# Fitting a minibinder to a greasy surface edged with charge

The site on this DUF1844 domain-containing protein from Halomonadaceae posed a mixed chemical problem. A binder had to cover aromatic and aliphatic side chains on several helices while accommodating the polar and charged groups around them.

Target sequence: MAGLLNQGMAPQQPQGERQPQGAPQPPPREPQQGQDASVNYEPDQGQQMYQVLTEAMLESLYAGEGAEQVLASHEDVVEAMGQVIATTMLTAHQALTDDGSTVPPGIMFQAAMEVAKAVGEMAVHMQRLPAEGNGEEIEAAFMMALARFGQMADDLSPAQKQRYAELIGALRDAKQESQGQAPADEPMTQGGM

Starting binder, 63 residues: SIKEIFKEFFEEAKKKGDPEKVFKEILEKYGELEEIYEKIFGGFSPEHMKKFFLFFYELRKNR

This is the structural model for those sequences.
Amino acid sequence: MAGLLNQGMAPQQPQGERQPQGAPQPPPREPQQGQDASVNYEPDQGQQMYQVLTEAMLESLYAGEGAEQVLASHEDVVEAMGQVIATTMLTAHQALTDDGSTVPPGIMFQAAMEVAKAVGEMAVHMQRLPAEGNGEEIEAAFMMALARFGQMADDLSPAQKQRYAELIGALRDAKQESQGQAPADEPMTQGGM
Amino acid sequence: SIKEIFKEFFEEAKKKGDPEKVFKEILEKYGELEEIYEKIFGGFSPEHMKKFFLFFYELRKNR
């Protein structure tokens, strides 16, 4: 039984005799053995997941007044922003996981970047951040949120935890390089992140 | 490594004031960037890679 009979939806790249595309095609795609869908994704799927996730997170962020209340009541605005970003990430993660979906860390990272921008704008509107020169606070809050999300999401697989650690490590290495510090450190592997 | 590529991107983008143009130059200069990004993020999208670089450029340019 070859599922190829119902090929209408299968990935038919015509492997045939030649490429059916009009342009010269390449290819060299680095061949990879098996893909772990908990951490890797195909481009079309990734774009769809990103759009759905980002829309859900922003809708959750603006629903009610919970985010604004946290931003208004916390003495440390960086901690408040980090908490709001992390809670927004966790809410969307749990909704998708409850629905049987898996969210690769790279997609969550990309969506959380959008949420961090939105949360920073909220803090500016509430006069808890200056309108300009606030990038260090937003970045610190984003990194704090990634770490807190890893602690609060107790259903991450080991592969997902490792990918979050790699993503956070890449950010820390890039920060150290732009500051001119010599010893770049390896990513730290924490239990929750 | 991505940290070295990002350092060059940031320095050139800040110097020239045109991060989108510099990102295109970086993408052309470093043919391996797509693979590096894909390994770190688990997948590749040129638009998402640009958003990643621009996000941190905007946050860090006014230090």

All structures and outcomes here were computed, not measured. Each variant was built on, and compared with, the best design so far, called the parent sequence.

## 1. Positions 60 and 63

Replacing R with E at position 60 and R with D at position 63 likely lost heavily on binding. Both arginines had formed salt bridges with target E139. The variant had no reliable pose, but two acids facing that glutamate would plausibly repel it.

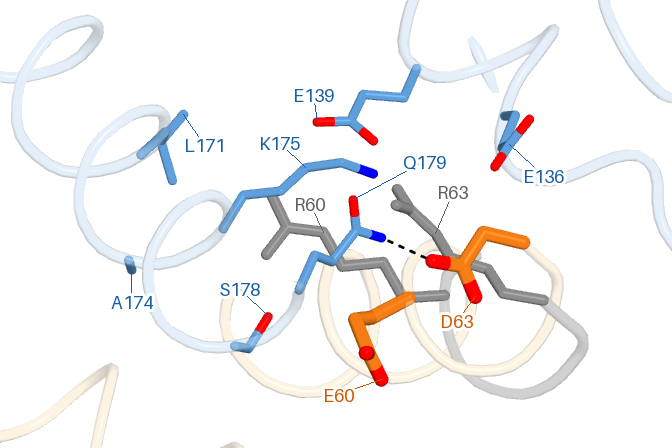
Binder R to E at 60 and R to D at 63 near target E136 and E139, with old side chains gray, new ones orange and target residues blue. Throughout, dashed lines are the polar contacts of just the one model drawn; the text follows the consensus of the predictions, so the two can differ.

## 2. Positions 3, 43, 51 and 60

Set against the parent sequence, K to E at position 3, G to S at 43, K to H at 51 and R to Y at 60 gave far inferior predicted binding. Binder S43 and H51 hydrogen-bonded to target Y41 and Y50, respectively, and binder E3 touched target A174. However, binder Y60 found no lasting partner, and losing the salt bridge to target E139 may have outweighed the new contacts.

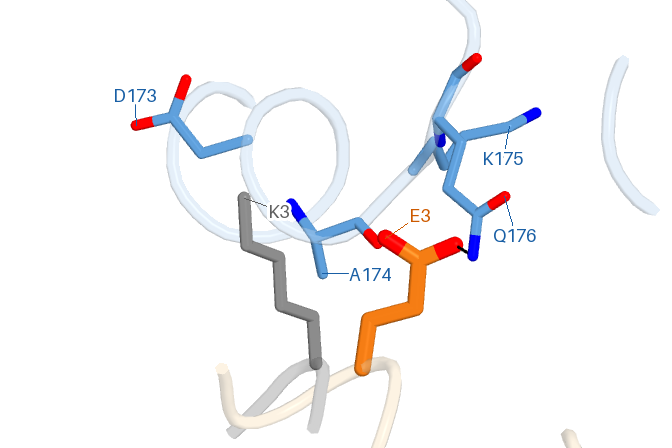
K to E at 3 near target D173 and A174, with the old binder overlaid on the new pose.

## 3. Positions 3, 6, 40 and 60

Together, K to E at position 3, F to Y at 6, I to V at 40 and R to K at 60 sharply weakened predicted binding. Binder F6 had rested on target A174, and binder I40 on target L167. Although the last three replacements were conservative, no dependable pose emerged to show what mattered.

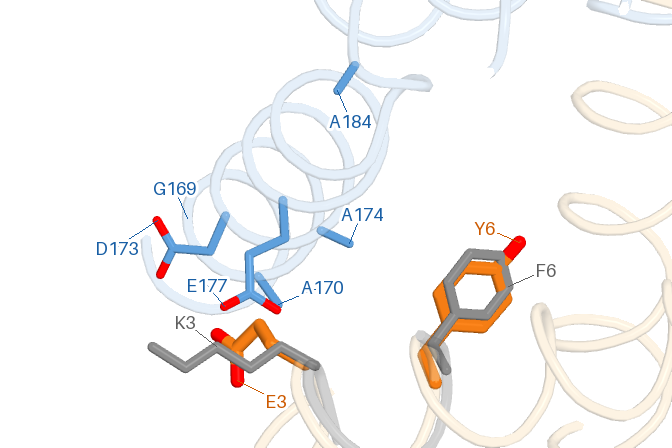
K to E at 3 and F to Y at 6 near target D173, A174 and E177.

## 4. Positions 37 and 41

Following Y to F at position 37 and F to Y at 41, the modelled complex was much less stable. Binder Y37 had hydrogen-bonded to target Q110, while binder F41 lay against target G106, F109, Q110 and L167. The new pose was uncertain, but the pair removed a useful hydroxyl and added one where the surroundings were largely nonpolar.

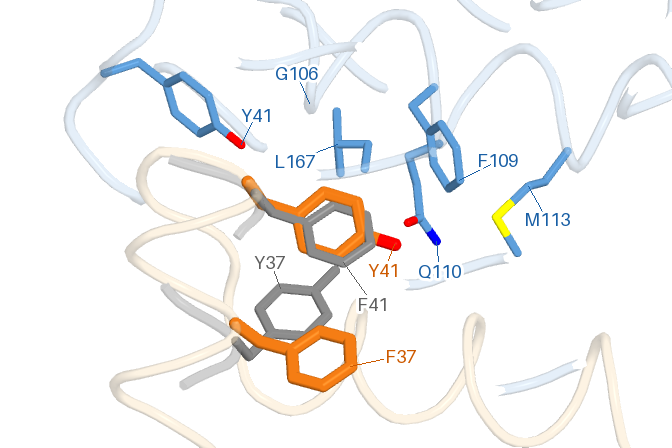
Y to F at 37 and F to Y at 41 near target F109, Q110 and L167.

## 5. Positions 45 and 48

Upon S to D at position 45 and H to F at 48, the complex was predicted to form more readily. Binder S45 had lacked a steady partner, whereas D45 hydrogen-bonded to target Q47. Binder F48 kept the histidine's contacts with target Y50 and Q110, extended to Y41, G46, Q47 and I107, and bonded to Q110 through its backbone. Either the new polar contacts or the broader packing could have helped. This variant became the parent sequence.

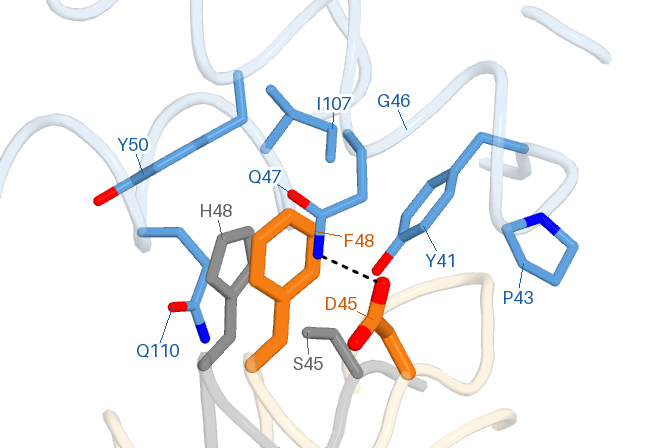
S to D at 45 and H to F at 48 near target Y41, Q47, Y50 and Q110.

## 6. Positions 41 and 48

Applied to the parent sequence, F to D at position 41 and F to M at 48 strongly disfavored predicted binding. Binder D41 touched only target G106, giving up F109 and L167, and binder M48 retained just target Y50 and Q110. The pose shifted, and the hydrogen bonds from binder Y37 and D45 disappeared. A small acid was probably a poor cover for a greasy patch.

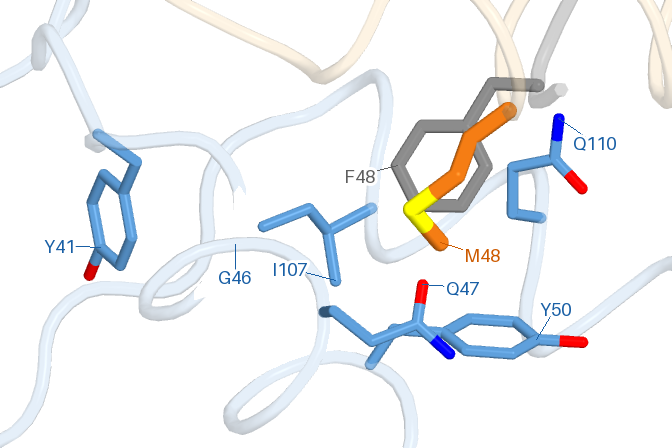
F to M at 48 near target Y41, Y50, I107 and Q110.

## 7. Positions 42 and 48

The pairing of G to K at position 42 and F to R at 48 likely lost on binding by a wide margin, with no trustworthy pose. Binder G42 had made a backbone-to-backbone hydrogen bond with target Y41. Glycine permits turns that other residues resist, so lysine may have strained this loop, while arginine brought charge to a site that had held a ring.

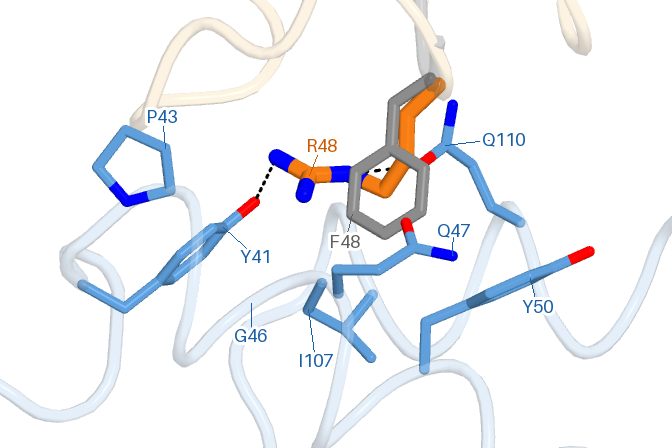
F to R at 48 near target Q47, Y50 and I107.

## 8. Positions 40, 42, 48 and 60

With I to Q at position 40, G to Y at 42, F to Q at 48 and R to N at 60, predicted binding was far inferior to that of the parent sequence. No convincing pose remained. The set removed nonpolar side chains facing target L167 and Y50, the loop glycine, and a charge paired with target E139, so no single cause stood out.

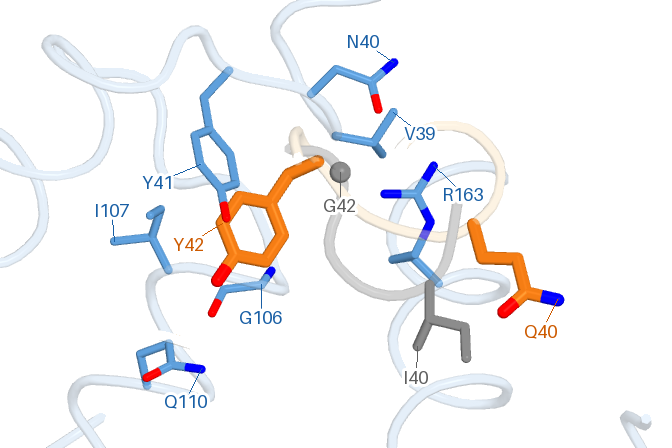
I to Q at 40 and G to Y at 42 near target Y41 and R163, with the variant overlaid on the earlier pose.

## 9. Positions 40, 41, 47 and 60

The effect of I to A at position 40, F to Y at 41, E to T at 47 and R to M at 60 was to weaken computed binding greatly. Binder A40 no longer reached target L167, and the new tyrosine left target G106 and F109. Binder M60 could not pair with target E139, while binder T47 stayed peripheral. Hydrogen bonds from binder Y37, G42 and G43 also vanished, and new packing elsewhere apparently did not compensate.

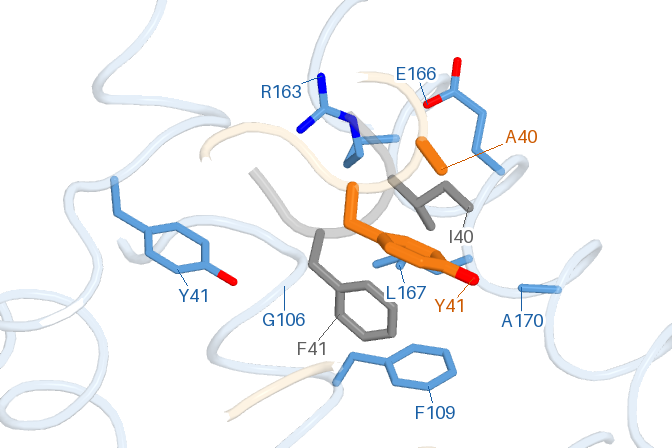
I to A at 40 and F to Y at 41 near target F109, R163 and L167.

## 10. Positions 3 and 46

After K to E at position 3 and P to L at 46, the modelled complex was more stable. The contacts did not explain this: binder E3 gained target A174 but sat near the like charge of target D173, and position 46 made no steady contact before or after. Leucine may have altered the start of the binder's fourth helix. Both replacements entered the parent sequence.

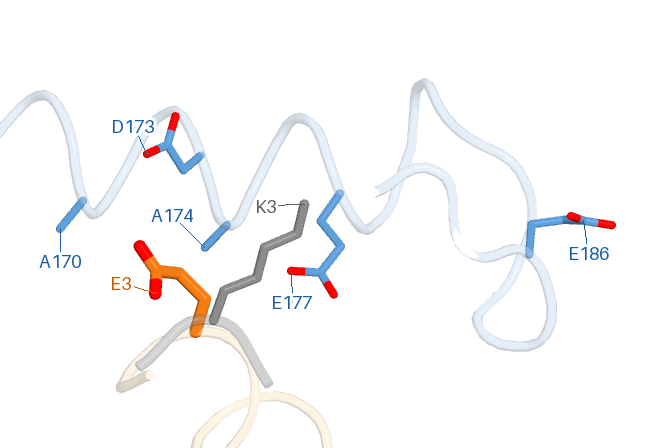
K to E at 3 near target D173 and A174.

## 11. Positions 59 and 60

With L to I at position 59 and R to K at 60, the complex was predicted to form far less readily. Binder I59 lost the leucine's contact with target I138. Binder K60 lay against target K175 instead of pairing with E139, and binder R63 lost its salt bridge too. Side-chain shape and reach seemed to matter even with charge preserved.

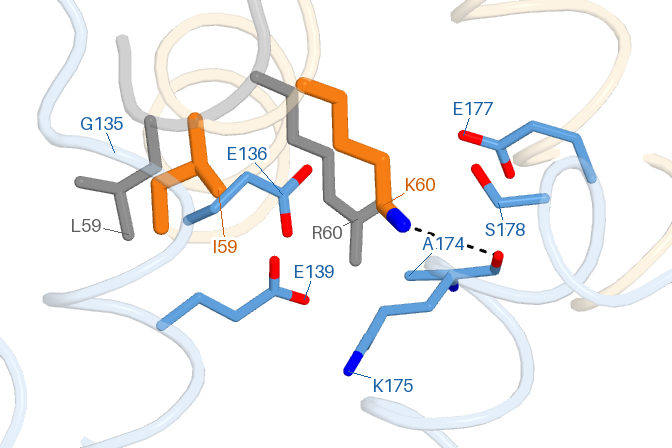
L to I at 59 and R to K at 60 near target G135, E139 and K175.

## 12. Positions 41, 47, 59 and 63

Introducing F to R at position 41, E to P at 47, L to F at 59 and R to M at 63 heavily disfavored modelled binding. The pose could not be settled. Possible costs included a charge beside target F109, a helical proline replacing a hydrogen bond to target Q47, crowding near target I138 and a missing salt bridge to target E139.

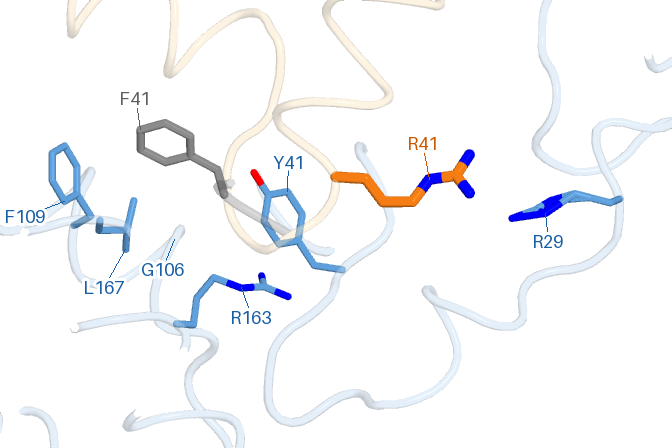
F to R at 41 near target F109 and L167, with the variant overlaid on the earlier pose.

## 13. Positions 39 and 41

Against the parent sequence, K to L at position 39 and F to Y at 41 likely lost badly on binding. Binder K39 had only grazed target R163, and leucine found no partner. The tyrosine bonded to target R163 through its backbone but abandoned G106, F109 and L167. As the pose moved, binder Y37 and I40 lost their contacts, again suggesting that this patch tolerated a hydroxyl poorly.

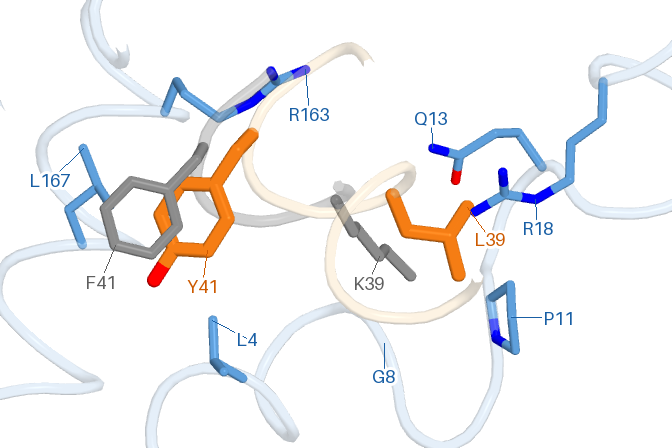
K to L at 39 and F to Y at 41 near target R163 and L167.

## 14. Positions 48 and 51

The variant with F to W at position 48 and K to L at 51 was far inferior in predicted binding and had no credible pose. Tryptophan may have been too bulky for the space between target Y50 and Q110, and leucine could not reproduce binder K51's hydrogen bond to target Y50.

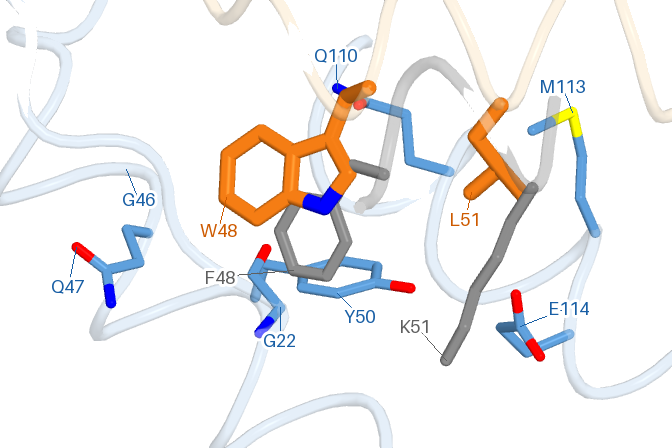
F to W at 48 and K to L at 51 near target Y50, Q110 and E114.

## 15. Positions 3, 7, 45 and 48

Combining E to Y at position 3, K to Q at 7, D to I at 45 and F to H at 48 strengthened predicted binding. Binder Y3 lay along target L171, R172 and D173 without the like-charge conflict, while binder Q7 made no lasting contact. Binder I45 covered target Y41, P43, G46 and Q47, much of it formerly touched by binder F48, and binder H48 now supplied a hydrogen bond to target Q47. The two positions seemed to trade roles, though no replacement was isolated. All four were kept.

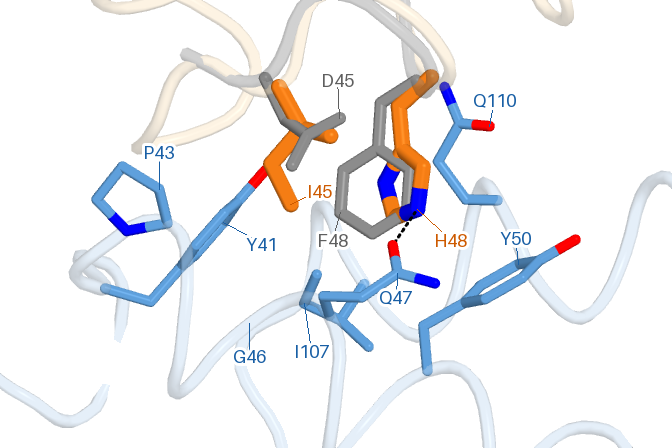
D to I at 45 and F to H at 48 near target Y41, P43, Q47 and Y50.

## What the predictions favored

Variant 15 was the best overall, with a confidently modelled interface and far better predicted binding than the start.

Final binder: SIYEIFQEFFEEAKKKGDPEKVFKEILEKYGELEEIYEKIFGGFILEHMKKFFLFFYELRKNR

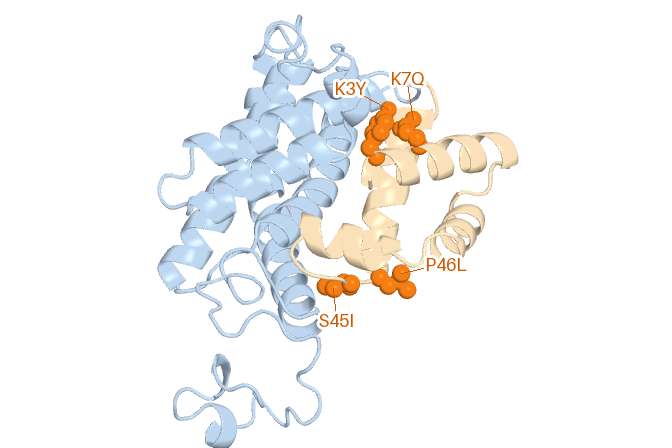
The whole final complex, with the target pale blue, the binder pale orange and side chains that differ from the start as orange spheres.

The predictions favored a nonpolar center, with binder I40 and F41 covering target L167 and the patch around F109. Binder F52, F55 and F56, never varied, spread aromatic rings over target F109, M113, F142 and L171, and binder L59 reached target I138.

Around this center, the best models kept binder arginines at 60 and 63 for target E139, binder Y37 for target Q110, binder K51 for target Y50, and glycines at 42 and 43 bonded to target Y41. Positions 45 and 48 did well as one nonpolar side chain and one hydrogen-bonding partner for target Q47, with F or H at 48. The best design also placed an uncharged ring at position 3, beside target D173.

Because replacements always came in groups, the warnings were inferences: the predictions argued against polar or charged groups at 41, losing the loop glycines, tryptophan or flexible chains at 48, and giving up either arginine, even for lysine at 60.